Shaping an antibody against a Corynebacterium DoxX protein

The target is a DoxX family membrane protein from Corynebacterium, or possibly one domain of it. Its sequence is: MSMQIPESVRLAAVLVPLAGVGALHFPPKTARVVDRLIPEFLPGPKRAWTVGSGVIEVGTAAALLMPRTRSAAATVAAVLLTALWVGNIKMAWDWRGKSPSKRAIAYGRLPLQIPLIAAARSLR

The binder is an antibody Fv that starts as: VH: EVQLQESGPSLVKPSQTLSLTCSVTGDSIDSNNWSWIRKFPGNKLEYMGYIDFEGYTYYHPSLKSRISITRDTSKNQYYLQLNSVTTEDTATYYCARDDADYWGQGTSVTVSS VL: DIVLTQSPATLSVTPGDSVSLSCRASQSVLGFFHWYQQKSHESPRLLIKYGSILDSGIPSRFSGSGSGTDFTLSINSVETEDFGMYFCQQNFDDPLTFGGGTKLEIK

Here is the predicted structure of the unmutated complex.
Amino acid sequence: MSMQIPESVRLAAVLVPLAGVGALHFPPKTARVVDRLIPEFLPGPKRAWTVGSGVIEVGTAAALLMPRTRSAAATVAAVLLTALWVGNIKMAWDWRGKSPSKRAIAYGRLPLQIPLIAAARSLR
Amino acid sequence: EVQLQESGPSLVKPSQTLSLTCSVTGDSIDSNNWSWIRKFPGNKLEYMGYIDFEGYTYYHPSLKSRISITRDTSKNQYYLQLNSVTTEDTATYYCARDDADYWGQGTSVTVSS
Amino acid sequence: DIVLTQSPATLSVTPGDSVSLSCRASQSVLGFFHWYQQKSHESPRLLIKYGSILDSGIPSRFSGSGSGTDFTLSINSVETEDFGMYFCQQNFDDPLTFGGGTKLEIK
């Protein structure tokens, strides 16, 4: 008998990282890391994109808690998690000359995001 | 208890390289961002650049061709190197943590023949 | 670059007066804005972070307000140790920039 992953587990798997990553957009030390992931072709200050995306990420996490908005929030979360995955690919490229431990972190986390994106899509 | 102390020459001749050291106690160099700020005669402050906890550097665009910020985590120090100085580089130089929540005492550097 | 314009350039007051210092940013800094004090022969010291939060050890007579582009530092009942230079700073966008300063001096 195969076990289905409960909605509460799938919800937590999406909500917790989304809220955590979103919250890291605001302290200056971690915001500077996020700033470096903002593409150069985007207009305006990179910090504005960092703050704006952090607000959207935290707001999406809050909307996932409400059943009325959960399906729409799950769609937004899937898009956001896919964008984070693209940013992590850029970080992995940037870290290709770093120590083996830093490279292991950067490369190892990429396949771990695929289940998170799938969980977000399953909550739609 | 975080303390930053600048050290280096007080007089540098034009066209030479200004080299300053910041010694940090009470915090680890590789756990925060570390910056250099200078104050010109006339009280104008300029943020010169920083080195972050991962070793990434940012430099003010007007200085980018001649500035270098490096660190030595084993000595808990970070460094400023400013090449090809002119009399317009005469200033008090400060090291600072992050975006300036702790400042060093400052070191006065005069660029003169 | 984000330009910070401080006014007035000099403010002459008697101890016991209450004063306000202004700083205007050329674009919104979304509260990534800080105030520093520099007394004669000392290094700058952080007073207020994020526009309104007092740094540890700063007397409660200092307060900050404002957001976006217009920020105000207020000193309620100026004391003799408060005279010196005050700088605003933004860390919203690189390069980080400082205002030109306001000198608070005894009348």

The site is mostly helical and rich in positive charge, with Lys29, Arg32, Arg36 and Arg47 lying among nonpolar residues such as Pro28, Val33 and Trp95. Antibody residues carry the prefix H: (heavy) or L: (light) and are numbered sequentially along each chain; unprefixed residues are the target's. Each design is compared with the template, the best design so far. All structures and outcomes here are model predictions, unverified by experiment.

Q: H:Tyr56, in CDR-H2, rests against Arg36. What does H:p.Tyr56Gln do?

A: The design ranks lower, and the model cannot place it reliably. Glutamine probably lacks the broad, flat surface that an aromatic ring offers arginine.

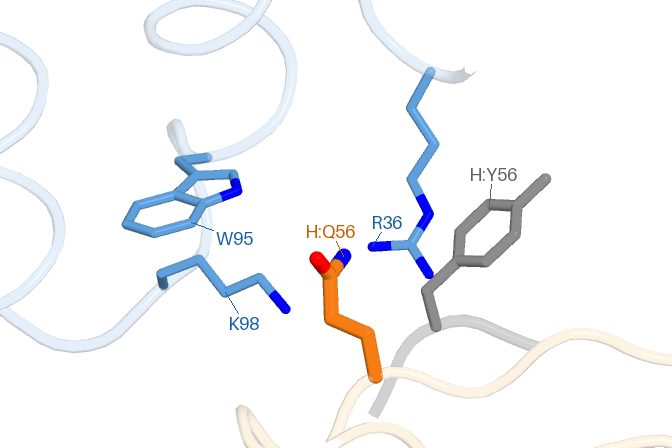
H:p.Tyr56Gln near Arg36, Trp95 and Lys98, with the old side chain gray, the new one orange and the target blue. These views use one predicted model apiece and draw its polar contacts as dashes; the description keeps to bonds found in a majority of the models.

Q: H:Asn32 in CDR-H1 grazes Lys29, and L:Asp93 in CDR-L3 lies against Pro45. What comes of H:p.Asn32Ile + L:p.Asp93Gly?

A: The pair is predicted to impair binding. The binding geometry is uncertain, so contacts offer no explanation, though glycine would remove a side chain from Pro45 and might loosen the loop.

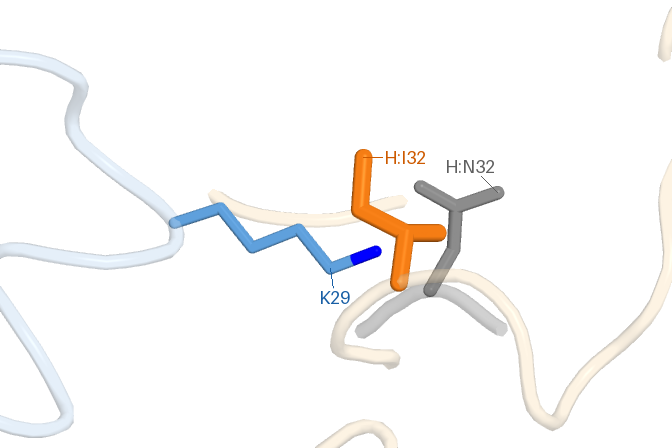
H:p.Asn32Ile beside Lys29.

Q: H:Glu54 in CDR-H2 forms a salt bridge with Arg36, touches Trp95 and makes a backbone hydrogen bond with Lys98, while L:Leu96 in CDR-L3 brushes Arg32. How does H:p.Glu54Leu + L:p.Leu96Trp fare?

A: The modelled interaction gets stronger, and this becomes the template. H:Leu54 settles against Val33 and Trp95, and L:Trp96 against Arg32. H:Asn32 and H:Asn33 gain contacts with Lys29, and H:Tyr47 hydrogen-bonds to Arg32, although H:Asp52 loses its salt bridge to Arg36. Leucine plausibly suits the nonpolar patch and tryptophan the flat end of arginine, but their contributions cannot be separated.

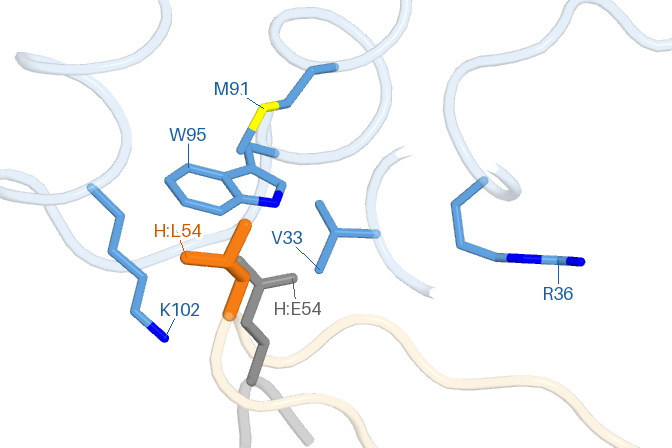
H:p.Glu54Leu among Val33, Arg36, Met91, Trp95 and Lys102.

Q: In this template, H:Asp99 of CDR-H3 only just reaches Pro28. What happens with H:p.Asp99Glu?

A: The ranking is essentially unchanged, and the template stays. The longer side chain meets Pro28 more fully, but that contact apparently adds little.

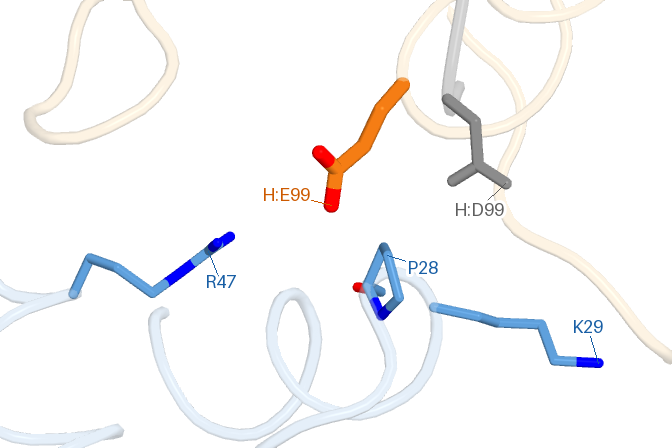
H:p.Asp99Glu with Pro28, Lys29 and Arg47.

Q: H:Tyr56 now lies against the target's Arg36, Met91 and Asp94, and L:Phe92 in CDR-L3 covers Pro45, Arg47 and Ala48. What about H:p.Tyr56Thr + L:p.Phe92Leu?

A: This design is predicted to bind more weakly. H:Thr56 merely skims Trp95, L:Leu92 no longer reaches Ala48, and L:Phe32 loses Val51. Both edits shrink an aromatic side chain, and the lost coverage is the likely cost.

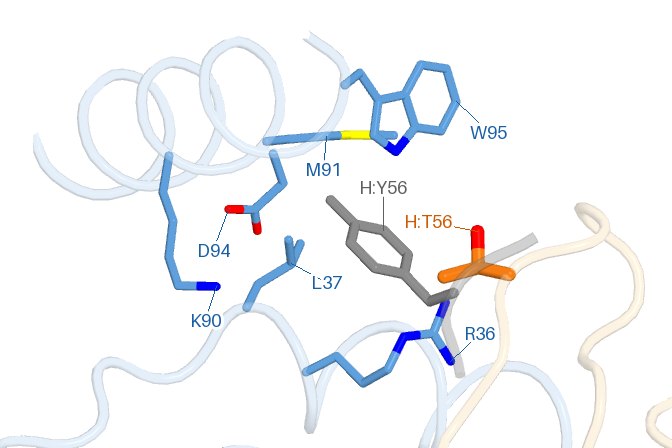
H:p.Tyr56Thr with the target's Arg36, Leu37, Lys90, Met91, Asp94 and Trp95.

Q: H:Phe53 sits on Lys29, Thr30 and Val33, H:Leu54 touches Val33 and Trp95, and L:Asp94 pairs with Arg36. What follows from H:p.Phe53Gln + H:p.Leu54Phe + L:p.Asp94Trp?

A: It ranks far lower, with no dependable model of the complex. Losing a ring, crowding the leucine's site or removing a salt bridge could each contribute.

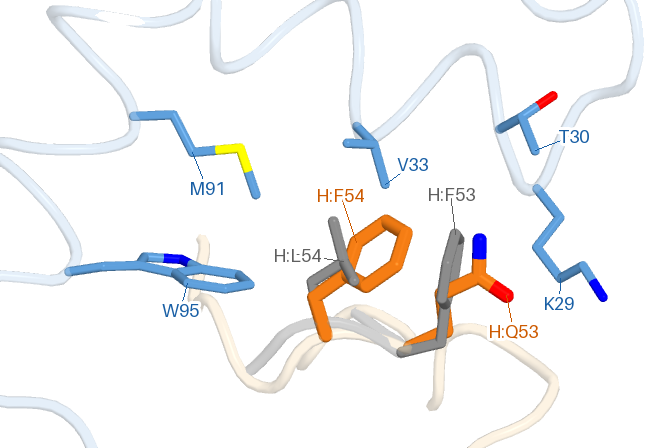
H:p.Phe53Gln and H:p.Leu54Phe overlaid on the template's pose, near Lys29, Thr30, Val33, Met91 and Trp95.

Q: H:Leu54 contacts Val33 and Trp95, and H:Tyr56 contacts the target's Arg36, Met91 and Asp94. What does H:p.Leu54Asn + H:p.Tyr56Leu do?

A: The modelled interaction gets weaker. Both new side chains make only glancing contacts, and H:Tyr50 loses a hydrogen bond to Arg36. Asparagine seems too polar for this patch, and leucine a poor stand-in for the tyrosine ring.

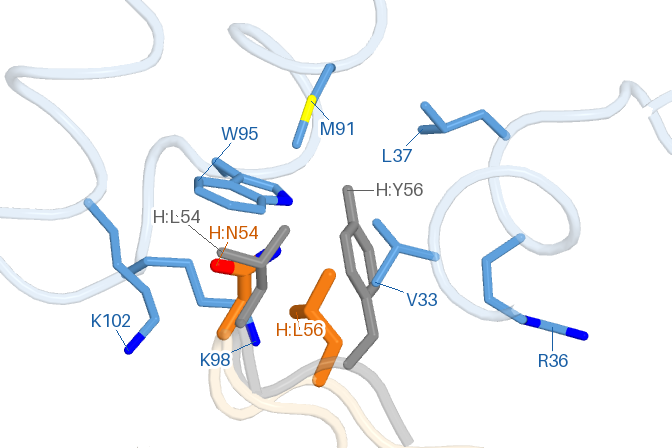
H:p.Leu54Asn and H:p.Tyr56Leu amid Val33, Arg36, Leu37, Met91, Trp95, Lys98 and Lys102.

Q: L:Asn91, in CDR-L3, has only marginal contact with Arg47. How does L:p.Asn91Ser fare?

A: It is predicted to improve binding and is carried forward. Serine is just as distant from Arg47, but other contacts shift. H:Asp52 regains its salt bridge to Arg36, while H:Tyr50 and L:Asp94 lose their bonds to that arginine and H:Asn32 leaves Lys29. These exchanges do not clearly explain the gain, which may be indirect.

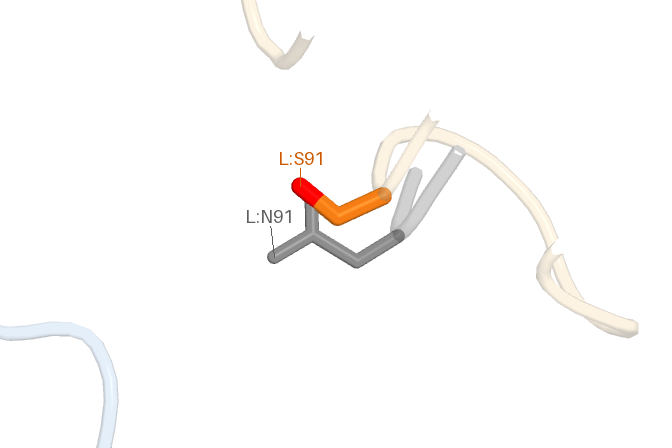
L:p.Asn91Ser, with no target residue near enough to show.

Q: H:Ser31 in CDR-H1 hydrogen-bonds to Lys29 through its backbone. What is the effect of H:p.Ser31Ala?

A: Predicted binding holds about level, so the template keeps serine. Alanine makes the same backbone bond, suggesting that the hydroxyl is dispensable.

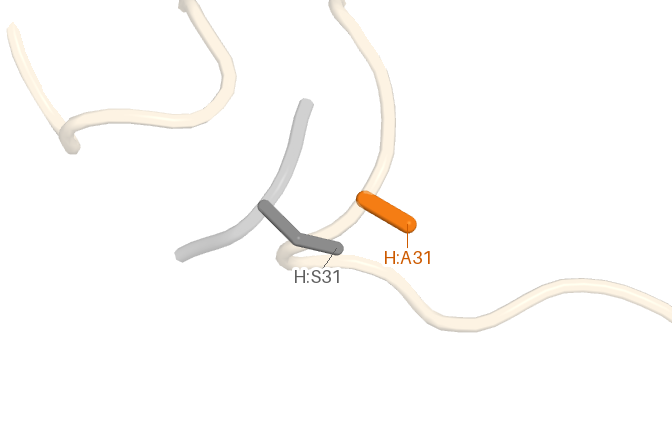
H:p.Ser31Ala, with no target residue within drawing range.

Q: H:Asn33 in CDR-H1 hydrogen-bonds to the backbone of Lys29, and H:Tyr50 in CDR-H2 leans on Arg32. What comes of H:p.Asn33His + H:p.Tyr50Ala?

A: The design ranks lower. Histidine keeps the hydrogen bond and adds packing against Lys29 and Arg32, but alanine makes no lasting contact. H:Asp52 also slips off Val33, and H:Phe53 off Thr30. The missing tyrosine ring is a plausible cause, though neither edit is tested alone.

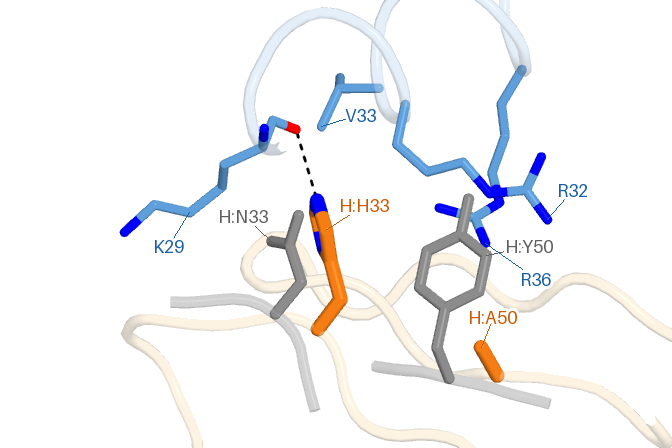
H:p.Asn33His and H:p.Tyr50Ala around Lys29, Arg32, Val33 and Arg36.

Q: H:Asp52 in CDR-H2 touches Val33 and forms a salt bridge with Arg36. What happens with H:p.Asp52Leu?

A: The modelled interaction stays much the same, and the edit is not adopted. Leucine fits against Arg32 and Val33, while L:Asp94 takes over the pairing with Arg36. Those gains seem to offset the lost bridge.

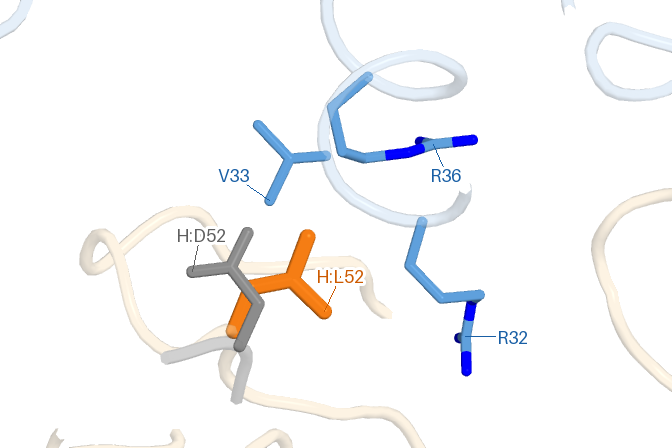
H:p.Asp52Leu beside Arg32, Val33 and Arg36.

Q: H:Asp52 still contacts Val33 and Arg36, whereas H:Ile29 in CDR-H1 and H:Ala100 in CDR-H3 have no persistent hold on the target. What about H:p.Ile29Val + H:p.Asp52Leu + H:p.Ala100Leu?

A: The combination is predicted to bind more tightly and becomes the template. H:Leu52 again meets Arg32 and Val33, and the other two stay off the target. Since H:p.Asp52Leu alone is neutral, one or both companions seem to matter, perhaps by shaping the loops; the contacts do not show how.

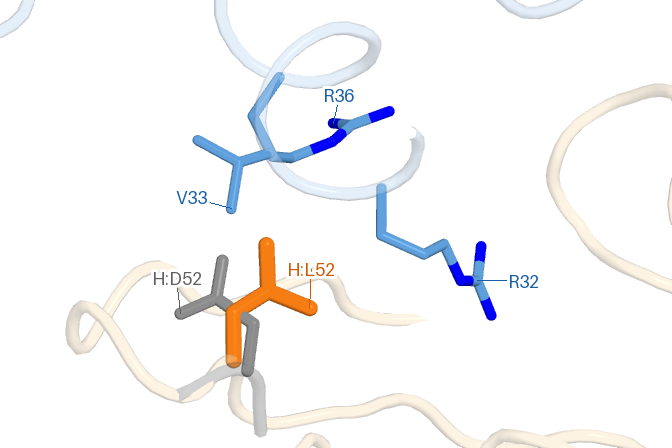
H:p.Asp52Leu, one of this design's edits, with Arg32, Val33 and Arg36.

Q: H:Asn33 bonds to the Lys29 backbone, H:Tyr56 lies on Arg36 and hydrogen-bonds to the target's Asp94, and L:Phe92 covers Pro45, Arg47 and Ala48. How does H:p.Asn33Phe + H:p.Tyr56Gln + L:p.Phe92Leu fare?

A: Predicted binding is far weaker, and the model finds no convincing arrangement. Two contacting rings are gone, and phenylalanine's side chain cannot replace asparagine's hydrogen bond. Only H:p.Tyr56Gln has been tried alone, and it ranks lower there too.

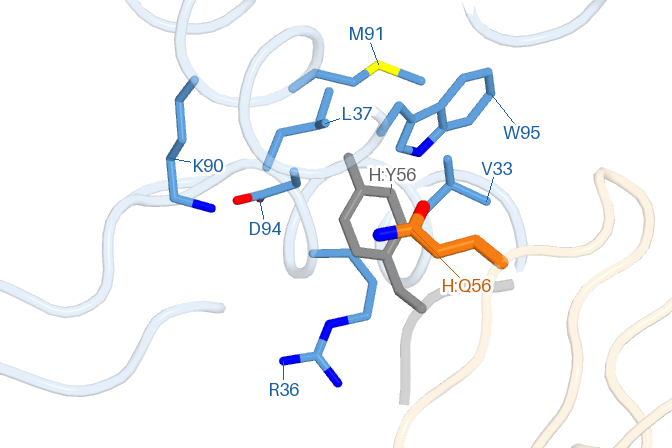
H:p.Tyr56Gln with the target's Val33, Arg36, Leu37, Lys90, Met91, Asp94 and Trp95.

Q: H:Tyr58 in CDR-H2 grazes Arg36, and H:Asp99 grazes Pro28. What does H:p.Tyr58Asp + H:p.Asp99Glu do?

A: It ranks higher, and both edits are kept. H:Glu99 rests on Pro28, H:Leu52 extends to Arg36, and H:Tyr56 reaches Leu37. H:Asp58 hardly touches Arg36, but its negative charge may suit the positive surroundings. H:p.Asp99Glu alone is neutral on an earlier template, which hints at a role for H:Asp58 without isolating it.

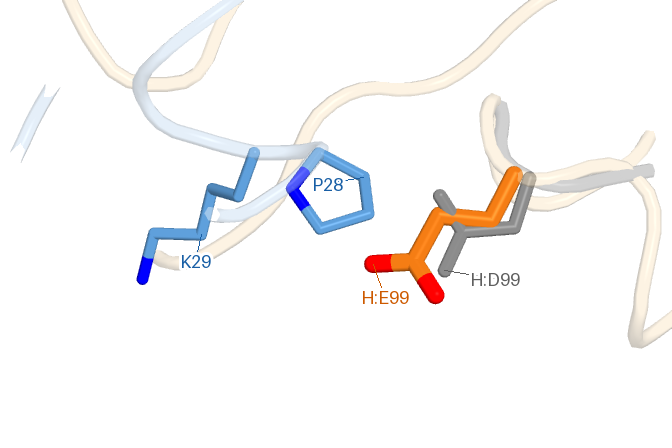
H:p.Asp99Glu near Pro28 and Lys29.

That design is the best overall, ranking far above the start with a confidently modelled interface. It carries H:p.Ile29Val + H:p.Asp52Leu + H:p.Glu54Leu + H:p.Tyr58Asp + H:p.Asp99Glu + H:p.Ala100Leu + L:p.Asn91Ser + L:p.Leu96Trp.

Its sequence is: VH: EVQLQESGPSLVKPSQTLSLTCSVTGDSVDSNNWSWIRKFPGNKLEYMGYILFLGYTDYHPSLKSRISITRDTSKNQYYLQLNSVTTEDTATYYCARDELDYWGQGTSVTVSS VL: DIVLTQSPATLSVTPGDSVSLSCRASQSVLGFFHWYQQKSHESPRLLIKYGSILDSGIPSRFSGSGSGTDFTLSINSVETEDFGMYFCQQSFDDPWTFGGGTKLEIK

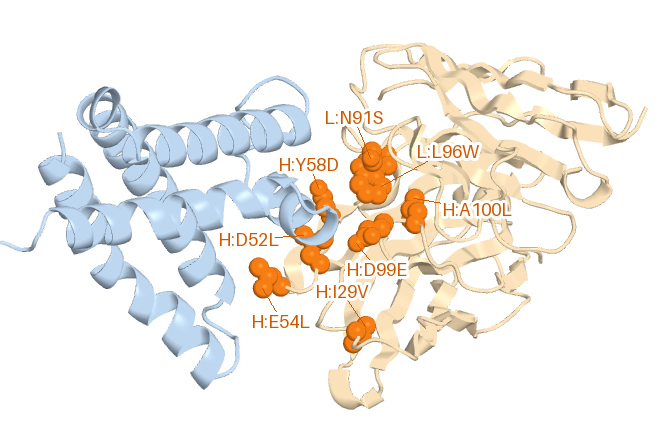
The final complex, with the target pale blue, the binder pale orange and side chains changed from the start as orange spheres.

The predictions favor surrounding the target's arginines with rings and acids. Arg32 is packed by H:Tyr50 and L:Trp96, hydrogen-bonded by H:Tyr47, and paired with H:Asp98 and L:Asp94. H:Tyr56 covers Arg36 and hydrogen-bonds to the target's Asp94, while L:Phe32 and L:Phe92 cover the Arg47 region.

Around Val33 and Trp95, the favored side chains are nonpolar, namely H:Phe53 and H:Leu54, with H:Leu52 alongside, where aspartate does about as well in a direct comparison. The Lys29 backbone suits a hydrogen-bond donor such as H:Asn33. Serine is preferred to asparagine at L:91, while H:31 and H:99 tolerate conservative changes.

The main thing to avoid is trading contacting rings for smaller side chains. Every design that replaces H:Tyr56 ranks lower, as do those replacing H:Tyr50, H:Phe53 or L:Phe92, although that evidence comes only from combined edits. Salt bridges to Arg36 appear more negotiable than the packing around it.